# Shaping an antibody against a DUF4332 protein

The target is a DUF4332 domain-containing protein from a Deltaproteobacteria bacterium. The site is largely helical, with adjoining loops, and mixes hydrophobic and charged side chains.

Target sequence: MRHFTAPEQLRSAREGDFSERTVLEQIYGKAVWELLLRNPRVTLPEITRIARNPKVPKPLVELICGNAGWLSNGTLRRSLLKNPQLGGAPLDKVLRAMPKGELAALIRQPSYPQPVRQAIKKLLGR

Starting antibody Fv: VH: QVQLQQSGAELVKPGASVKLSCKASGYTFTDHKMHWVKQRPGQGLEWIGEIDPDDGETNYNQIFEGKATLTVDKSSTTAYLQLSSLTSEDSAVYYCARREKMALGMGYWGQGTSVTVSS VL: DIVMTQSPSSLTVTAGEKVTMTCKSSQSLYIKRLKKNMLTWYQQIPGQPPKLLIYWGSTRYSGVPDRFTGSGSGTDFTLTISSVQAEDLAVYYCQNTMTLRPTFGVGTKLELK

In silico complex, binder last:
């Protein structure tokens, strides 16, 4: 059934264009996510889709949160803050990327997990 | 052997809701996404959406947003399609279909459930 | 969304004839690194659910007779039945499998005289 070996097909996600990445994700699911995130042409919608998935592996959360350019995007930050896999140092990185006014507003929003709201309170000295 | 067994025909009034079921057997339910497809009498196939039984993630055709709701019950290996605010436009046969790996498409289909909306 | 356009809408033929029908996509379905087209054909016999016939543009699904041939690449695809039999009376649909929102063509209906 396969026209590649599994390692070859996975490596293609790292270099492939948008259509190739989309098909490879359909074929391999979560197994290709790291290679998609390391593709220099990966898009913010792709990154955000991965970041929203409640089963995203914690090492990939760390990879996403280690990219300051990506964290400048508000939609991605808010998706990460709602993900149960976000915690620890990655959570601190996301919060430090946010304007203080936005942080203060998030404390009042019960849609965000309690650990996130508690971390914001600590960051703001509250 | 993979089987998708759908619930029986429905005769319903305009404005009501209906929930159709698709019982899967013969494979690991959480390994494959489940598609839902609409076919009006004498018409072609219209994709409604899909659901990942592993995490409940859904993807809808925008035409069906607000009309269709896809859910699963892992313990009974059953997928559900709920249709709300029924009109005559919703009278159709509804299929569940297993999404095959390797981007093959829909390899296994249920027998279809006929929904008739009449006053 | 990728629009799938099938032609003709119907065909009436005599048993034993060769039949050709086409499917065009609004975007290329060819994936260079896989060397495959993300295009699937279905057969729907009256009163039955669709059955997967051909995938990746040209690969027959298990149990499909070799009189069915898928061909073409990119945006232009053809389904050929080399010698039509009575059990081939059906509507044939093409579908893109390239995106997360698959779309179907409207179908080509095959009838016998």
């Amino acid at each position: 059934m396969r026209h590649f070996t599994a390692p070859e097909q996975l490596r293609s996600a790292r270099e492939g264009d948008f259509s190739e990445r989309t098909v490879l994700e359909q074929i391999y699911g979560k197994a290709v996510w790291e290679l998609l995130l390391r593709n220099p042409r990966v898009t913010l919608p792709e990154i955000t889709r991965i970041a929203r998935n409640p089963k995203v592996p914690k090492p990939l959360v760390e990879l996403i949160c280690g990219n300051a350019g990506w964290l400048s995007n508000g939609t991605l930050r808010r998706s990460l803050l709602k993900n149960p896999q976000l915690g620890g140092a990655p959570l601190d990185k996301v919060l430090r990327a946010m304007p203080k006014g936005e942080l203060a507003a998030l404390i009042r929003q019960p849609s965000y997990p309690q650990p996130v709201r508690q971390a914001i309170k600590k960051l703001l000295g509250r | 052997q993979v089987q998708l067994q759908q619930s029986g025909a429905e005769l319903v009034k305009p404005g009501a809701s209906v929930k159709l079921s698709c019982k899967a057997s013969g494979y690991t339910f959480t390994d494959h996404k489940m598609h839902w497809v609409k076919q009006r009498p004498g018409q072609g196939l219209e994709w409604i959406g899909e659901i990942d039984p592993d995490d409940g993630e859904t993807n809808y055709n925008q035409i069906f947003e607000g009309k269709a709701t896809l859910t699963v019950d892992k313990s009974s290996t059953t997928a559900y399609l709920q249709l709300s605010s029924l009109t005559s436009e919703d009278s159709a046969v509804y299929y569940c279909a297993r999404r095959e790996k390797m981007a093959l498409g829909m390899g296994y289909w249920g027998q279809g459930t006929s929904v008739t909306v009449s006053s | 969304d990728i629009v799938m356009t099938q032609s003709p809408s119907s065909l009436t033929v005599t048993a034993g004839e060769k039949v050709t029908m086409t499917c065009k996509s609004s975007q290329s379905l060819y994936i260079k690194r896989l060397k495959k087209n993300m295009l699937t054909w279905y057969q729907q016999i009256p009163g039955q659910p669709p059955k997967l016939l051909i995938y990746w543009g040209s690969t027959r699904y298990s149990g499909v007779p070799d009189r069915f041939t898928g061909s073409g690449s990119g945006t232009d695809f053809t389904l050929t039945i080399s010698s039509v039999q009575a059990e081939d009376l059906a509507v044939y649909y093409c579908q893109n499998t390239m995106t997360l929102r698959p779309t179907f063509g409207v179908g080509t209906k095959l009838e016998l005289k």

All structures and binding effects here are computed estimates that only experiments could confirm. Antibody residues carry H: (heavy) or L: (light), and target residues have no prefix. Numbering runs sequentially along each chain. Each variant is built on, and compared with, the best design so far, called the template.

## 1. H:D55N and H:R99G

H:D55 hydrogen-bonds to N53 and touches K55, while H:R99 rests against Q26. Should we expect these replacements to change binding? Yes, for the worse, so the template stays. No reliable pose emerges to show which replacement is responsible.

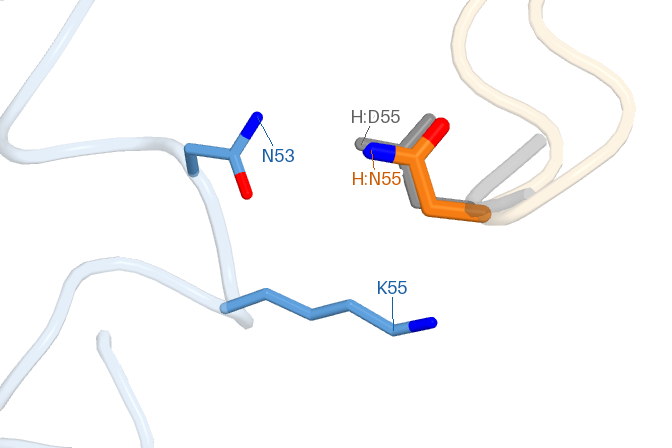
H:D55N is overlaid on the template's pose, with the old side chain gray, the new one orange, and target N53 and K55 blue. Dashes in these pictures mark polar contacts in a single prediction; the description keeps to bonds found in a majority of the models.

## 2. H:R99L

H:R99, in CDR-H3, lies against Q26. Is a gain, a loss or no change predicted from leucine? Essentially no change, and arginine stays. Leucine makes no stable target contact, suggesting that the original contact contributes little here.

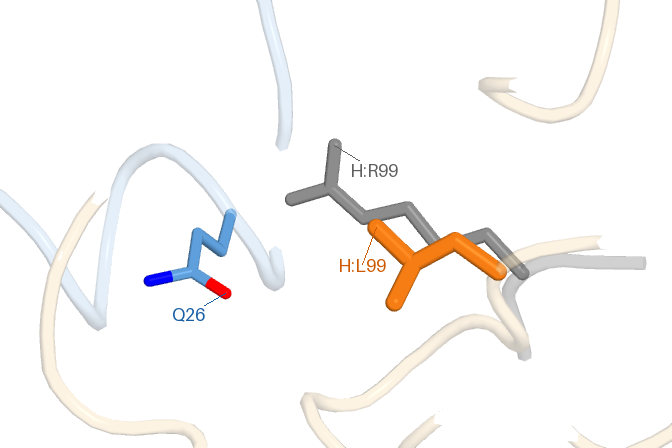
H:R99L is shown beside target Q26.

## 3. L:K32R and L:L34G

In CDR-L1, L:K32 grazes E20 and L:L34 leans on F4. Is replacing both neutral for predicted binding? No, it is detrimental, and neither is kept. The pose is uncertain, but removing a hydrophobic side chain and loosening the loop with glycine could explain the loss.

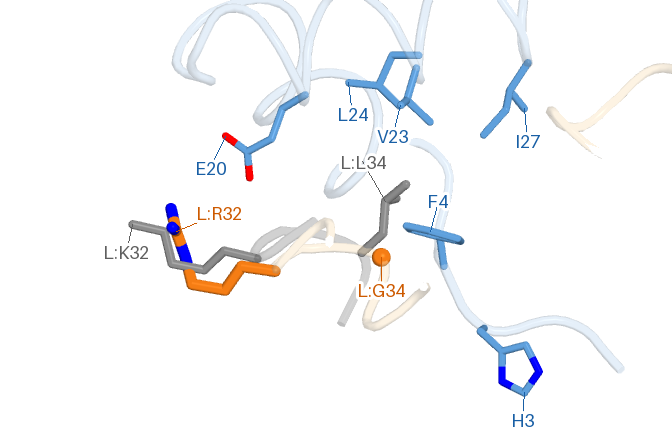
L:L34G and L:K32R appear with target F4, E20, V23 and L24.

## 4. L:L34S

Here only L:L34, the neighbour of F4, changes. Would serine tighten or loosen the modelled grip? Loosen it, so leucine stays. There is no trustworthy pose, but this result and the glycine variant both suggest that the position needs hydrophobic bulk.

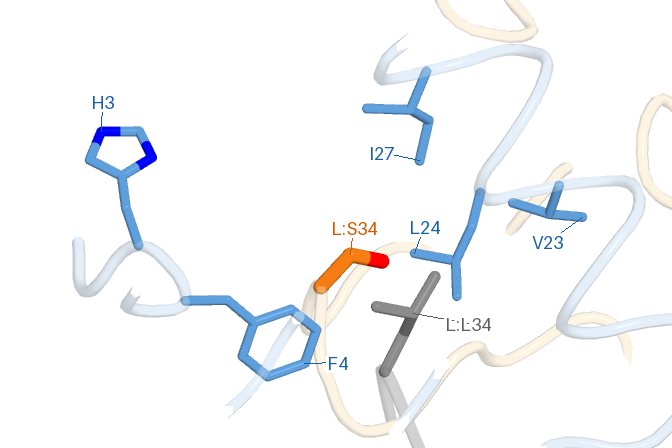
L:L34S is shown with target F4, V23, L24 and I27.

## 5. L:K36H and L:Y55F

Neither L:K36 in CDR-L1 nor framework L:Y55 touches the target consistently. Is predicted binding weaker or stronger with these replacements? Neither, and the template stands. L:H36 meets F4, L:F55 meets M1, and L:L34 reaches V23. Extra contact near the target's N-terminus seems to offer little.

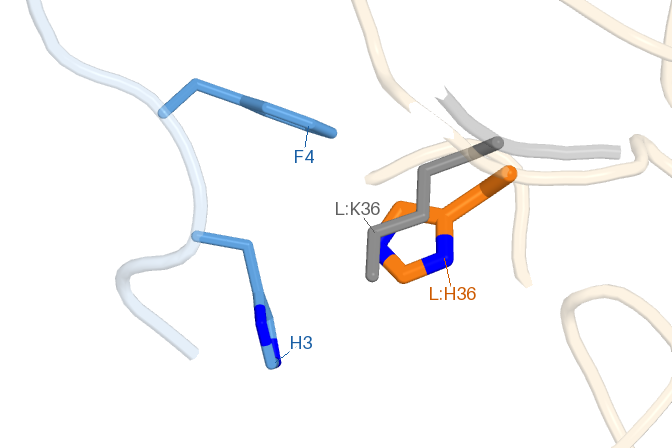
L:K36H appears beside target H3 and F4.

## 6. H:H32Y and H:M102I

H:H32 in CDR-H1 has no lasting contact, while H:M102 in CDR-H3 touches R2 and I27. What do the replacements do to computed binding? They leave it about unchanged and are set aside. Tyrosine also finds no partner, and isoleucine touches target H3 and I27, apparently an even trade.

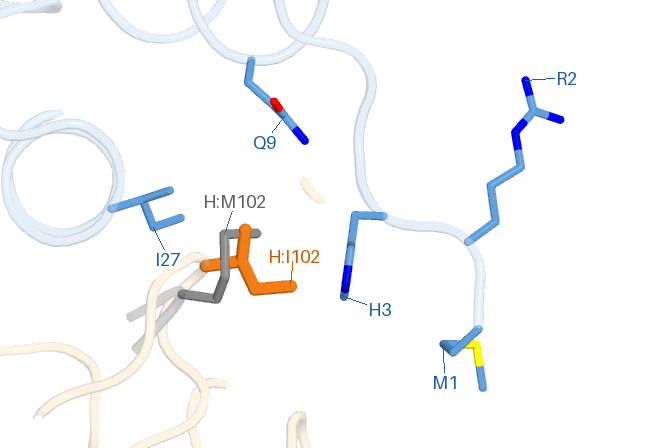
H:M102I is shown with target R2, H3 and I27.

## 7. H:D55Y and L:M98F

H:D55 in CDR-H2 engages N53 and K55. L:M98 in CDR-L3 touches S19 and has a backbone hydrogen bond with Q26. Should we expect this pair to leave binding intact, or change it? Leave it roughly intact, so the template remains.

Tyrosine lies against N53 and P54, phenylalanine keeps S19, and L:L34 gains L24. Hydrogen bonds to N53, K55 and Q26 disappear, as does a like-charge approach between H:K74 and K55. Gains and losses may cancel.

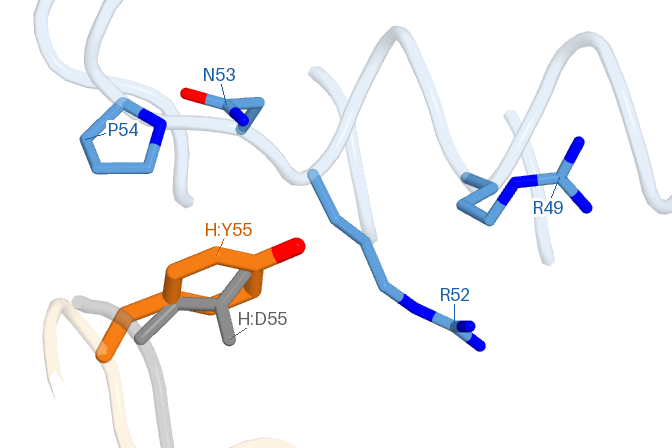
H:D55Y appears with target N53 and P54, the old binder overlaid on the new pose.

## 8. H:K101F and L:L34F

H:K101 in CDR-H3 has no stable contact, and L:L34 touches F4. Gain, loss or no change from two phenylalanines? A large predicted gain, and this variant becomes the template.

H:F101 settles against I27, L:F34 spans F4, V23 and L24, and H:L104 now meets Q26 and I27. Covering this hydrophobic patch probably outweighs losing the L:R33 salt bridge to E15 and the L:T97 backbone hydrogen bond to Q26. Neither ring is tested alone, so the credit belongs to the pair.

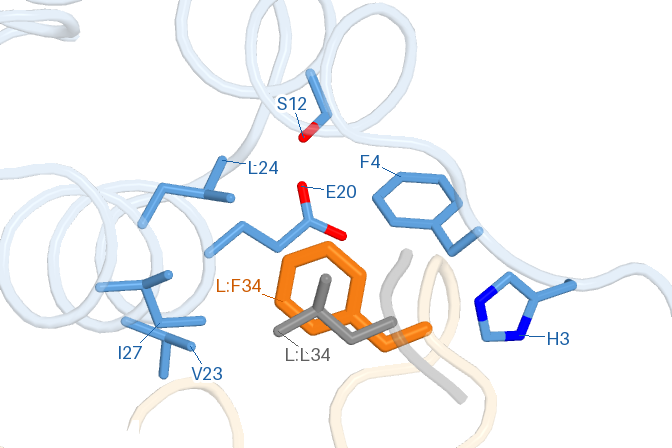
L:L34F is shown with target F4, V23, L24 and I27.

## 9. H:L104F and L:L100F

H:L104 in CDR-H3 touches Q26 and I27, and L:L100 in CDR-L3 touches T22 and Q26. Is enlarging both neutral for predicted binding? No, it is detrimental, and the leucines stay.

H:F104 contacts V23 and I27, and L:F100 adds E25 and R49, but L:I31 loses E20. The rings may disturb the neighbouring fit even as they reach more of the target.

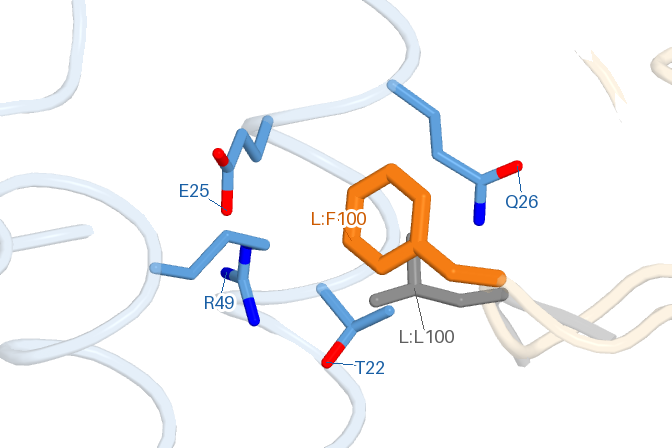
L:L100F appears with target T22, E25, Q26 and R49.

## 10. L:T99S and L:R101H

In CDR-L3, L:T99 brushes T22 and Q26, while L:R101 has no consistent contact. Would these replacements tighten or loosen the modelled grip? Tighten it, and both enter the template. The new residues touch the target as little as the old ones, so contacts do not explain the gain.

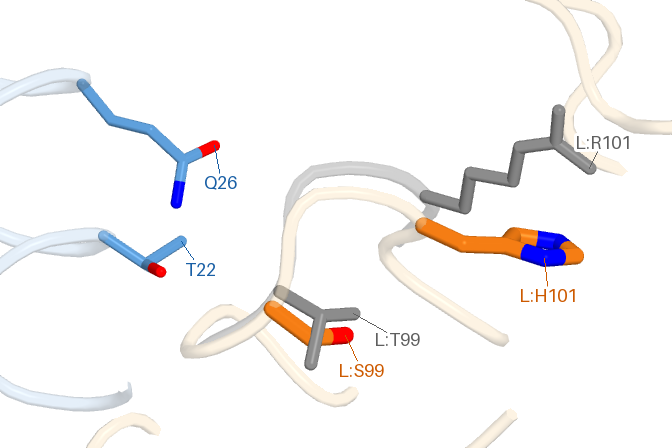
L:T99S and L:R101H are shown with target T22 and Q26.

## 11. H:M102K

H:M102 now only skims Q9, I27 and Y28. Weaker or stronger with lysine? Stronger, by prediction, and lysine is carried forward. It lies against F4, where its long, charge-tipped side chain may suit an aromatic ring near solvent.

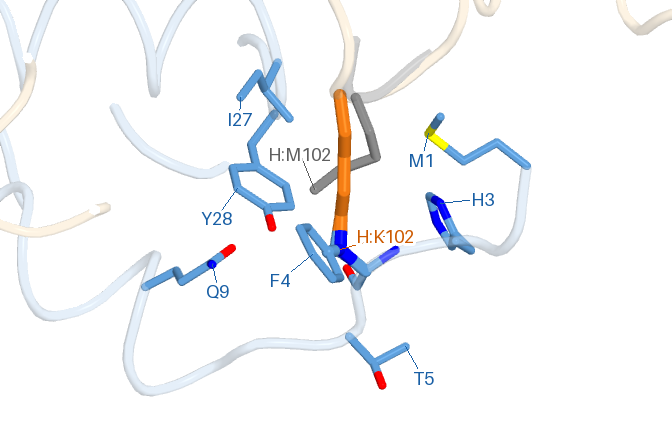
H:M102K appears with target F4, Q9, I27 and Y28.

## 12. H:D55L and L:R33Y

H:D55 now forms a salt bridge with K30 besides engaging N53 and K55. L:R33 in CDR-L1 touches S12 and pairs with E20. What does replacing both do to computed binding? It impairs it severely, and the template stands.

Leucine touches N53 and K55, and tyrosine touches S12, E15, G16 and E20, but neither can form a salt bridge. H:D52 and H:D54 also lose theirs to K30. Lost charge pairing is the likely cost, though each replacement's share is unknown.

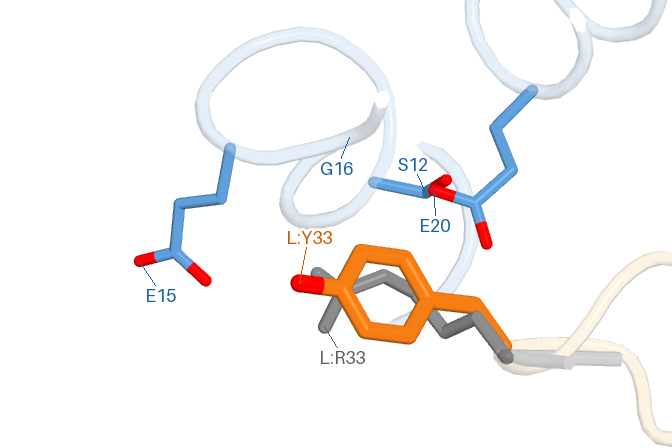
L:R33Y is shown with target S12, E15, G16 and E20.

## 13. H:K102I and L:R33G

H:K102 rests on F4, while L:R33 meets S12 and bridges to E20. Should we expect binding to stay intact or change? Change, much for the worse, so neither replacement is kept.

Isoleucine only grazes I27, and glycine offers E20 just a backbone hydrogen bond. New contacts from H:D31 to R2 and L:F34 to I27 do not compensate. Both variants lacking L:R33 fare badly, which implicates its salt bridge without isolating it.

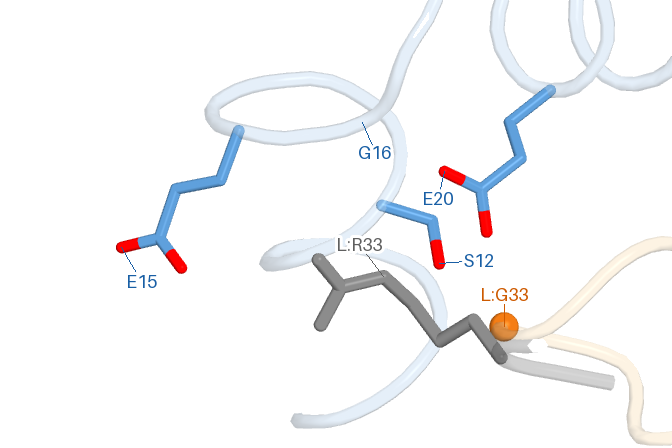
L:R33G appears with target S12, E15, G16 and E20.

## 14. L:M38F

L:M38 in CDR-L1 sits against V23. Gain, loss or no change from phenylalanine? No appreciable change is predicted, so methionine stays. The ring also touches V23, and L:F34 reaches I27. Either hydrophobic side chain seems adequate.

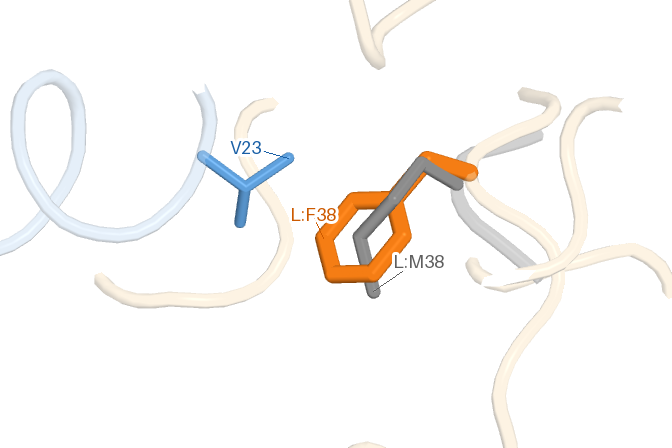
L:M38F is shown beside target V23.

## 15. L:I31Y

L:I31 in CDR-L1 nestles among S19, E20 and V23. Is tyrosine neutral for predicted binding? No, it is strongly detrimental, and isoleucine stays. The variant cannot be placed reliably, but the long ring is plausibly too large for this spot against the helix.

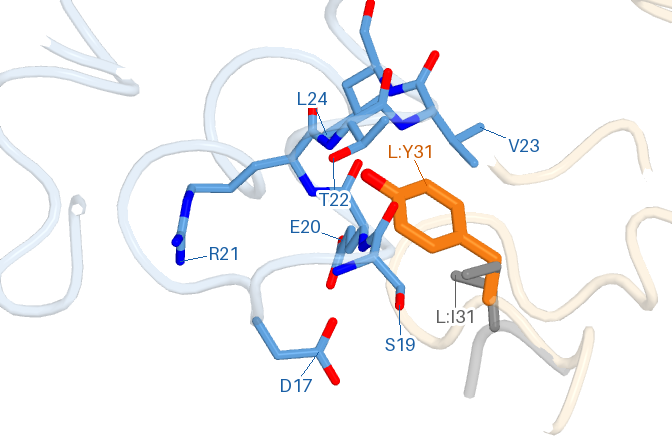
L:I31Y is overlaid on the template's pose near target S19, E20 and V23.

## 16. H:D55K and H:R99Y

H:D55 engages K30, N53 and K55, and H:R99 now hydrogen-bonds to Q26. Would this pair tighten or loosen the modelled grip? Loosen it greatly, leaving the template unchanged. No dependable pose results. Lysine may be repelled by K30 and K55, although the tyrosine could also contribute.

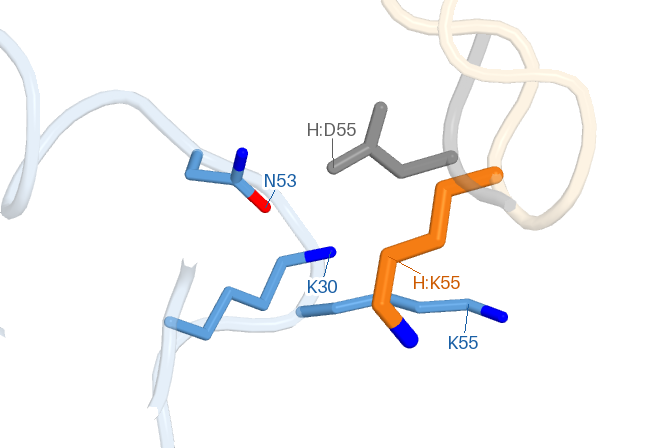
H:D55K is overlaid on the template's pose near target K30, N53 and K55.

## 17. H:D55G and H:E57V

In CDR-H2, H:D55 contacts K30, N53 and K55, and H:E57 touches P54. Weaker or stronger with glycine and valine? Stronger, by prediction, and both are kept.

Glycine only brushes P54 and K55, while valine rests on N53. H:D54 trades its backbone hydrogen bond to K55 for packing, and H:D52 loses its bridge to K30. Glycine may let the loop resettle, or valine may fit better than glutamate, but the contacts give no clear explanation.

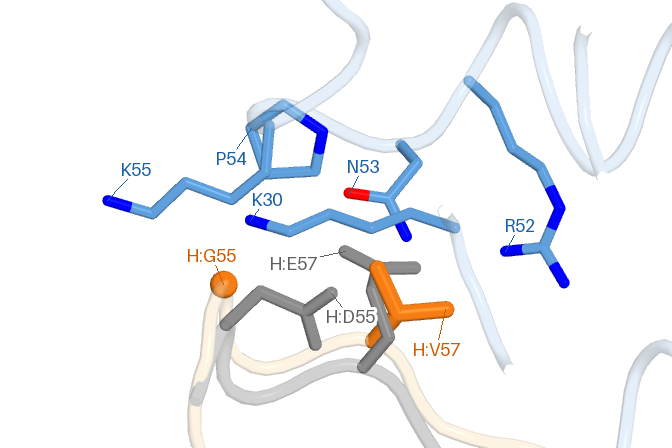
H:D55G and H:E57V appear with target K30, N53, P54 and K55.

## The resulting design

Variant 17 is the best overall, with far better predicted binding than the start. It carries H:D55G, H:E57V, H:K101F, H:M102K, L:L34F, L:T99S and L:R101H.

Final sequence: VH: QVQLQQSGAELVKPGASVKLSCKASGYTFTDHKMHWVKQRPGQGLEWIGEIDPDGGVTNYNQIFEGKATLTVDKSSTTAYLQLSSLTSEDSAVYYCARREFKALGMGYWGQGTSVTVSS VL: DIVMTQSPSSLTVTAGEKVTMTCKSSQSLYIKRFKKNMLTWYQQIPGQPPKLLIYWGSTRYSGVPDRFTGSGSGTDFTLTISSVQAEDLAVYYCQNTMSLHPTFGVGTKLELK

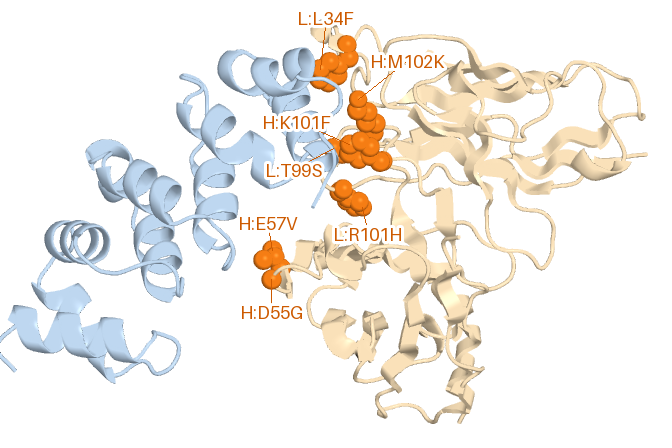
The final complex shows the target in pale blue, the binder in pale orange, and the changed side chains as orange spheres.

## What this target wants

The predictions favor hydrophobic cover over V23, L24, I27 and Y28. Phenylalanines L:F34 and H:F101 supply it, supported by compact L:I31 and by methionine or phenylalanine at L:38. Lysine is favored at H:102, though its partner shifts from F4 to I27 and Y28 in the final model. Around Q26, leucines H:L104 and L:L100 provide packing, while H:R99 and L:M98 make hydrogen bonds.

At the flanks, the predictions favor complementary charge: positive L:R33 for E20, and negative H:D54 for K30 and K55. H:55 need not be acidic, since glycine does well there alongside H:V57. The L:S99 and L:H101 pair also helps, for unclear reasons.

The predictions argue against shrinking L:34 or placing tyrosine at L:31. On the less direct evidence of paired replacements, they also discourage removing L:R33, putting a positive charge at H:55, and enlarging H:L104 and L:L100 together.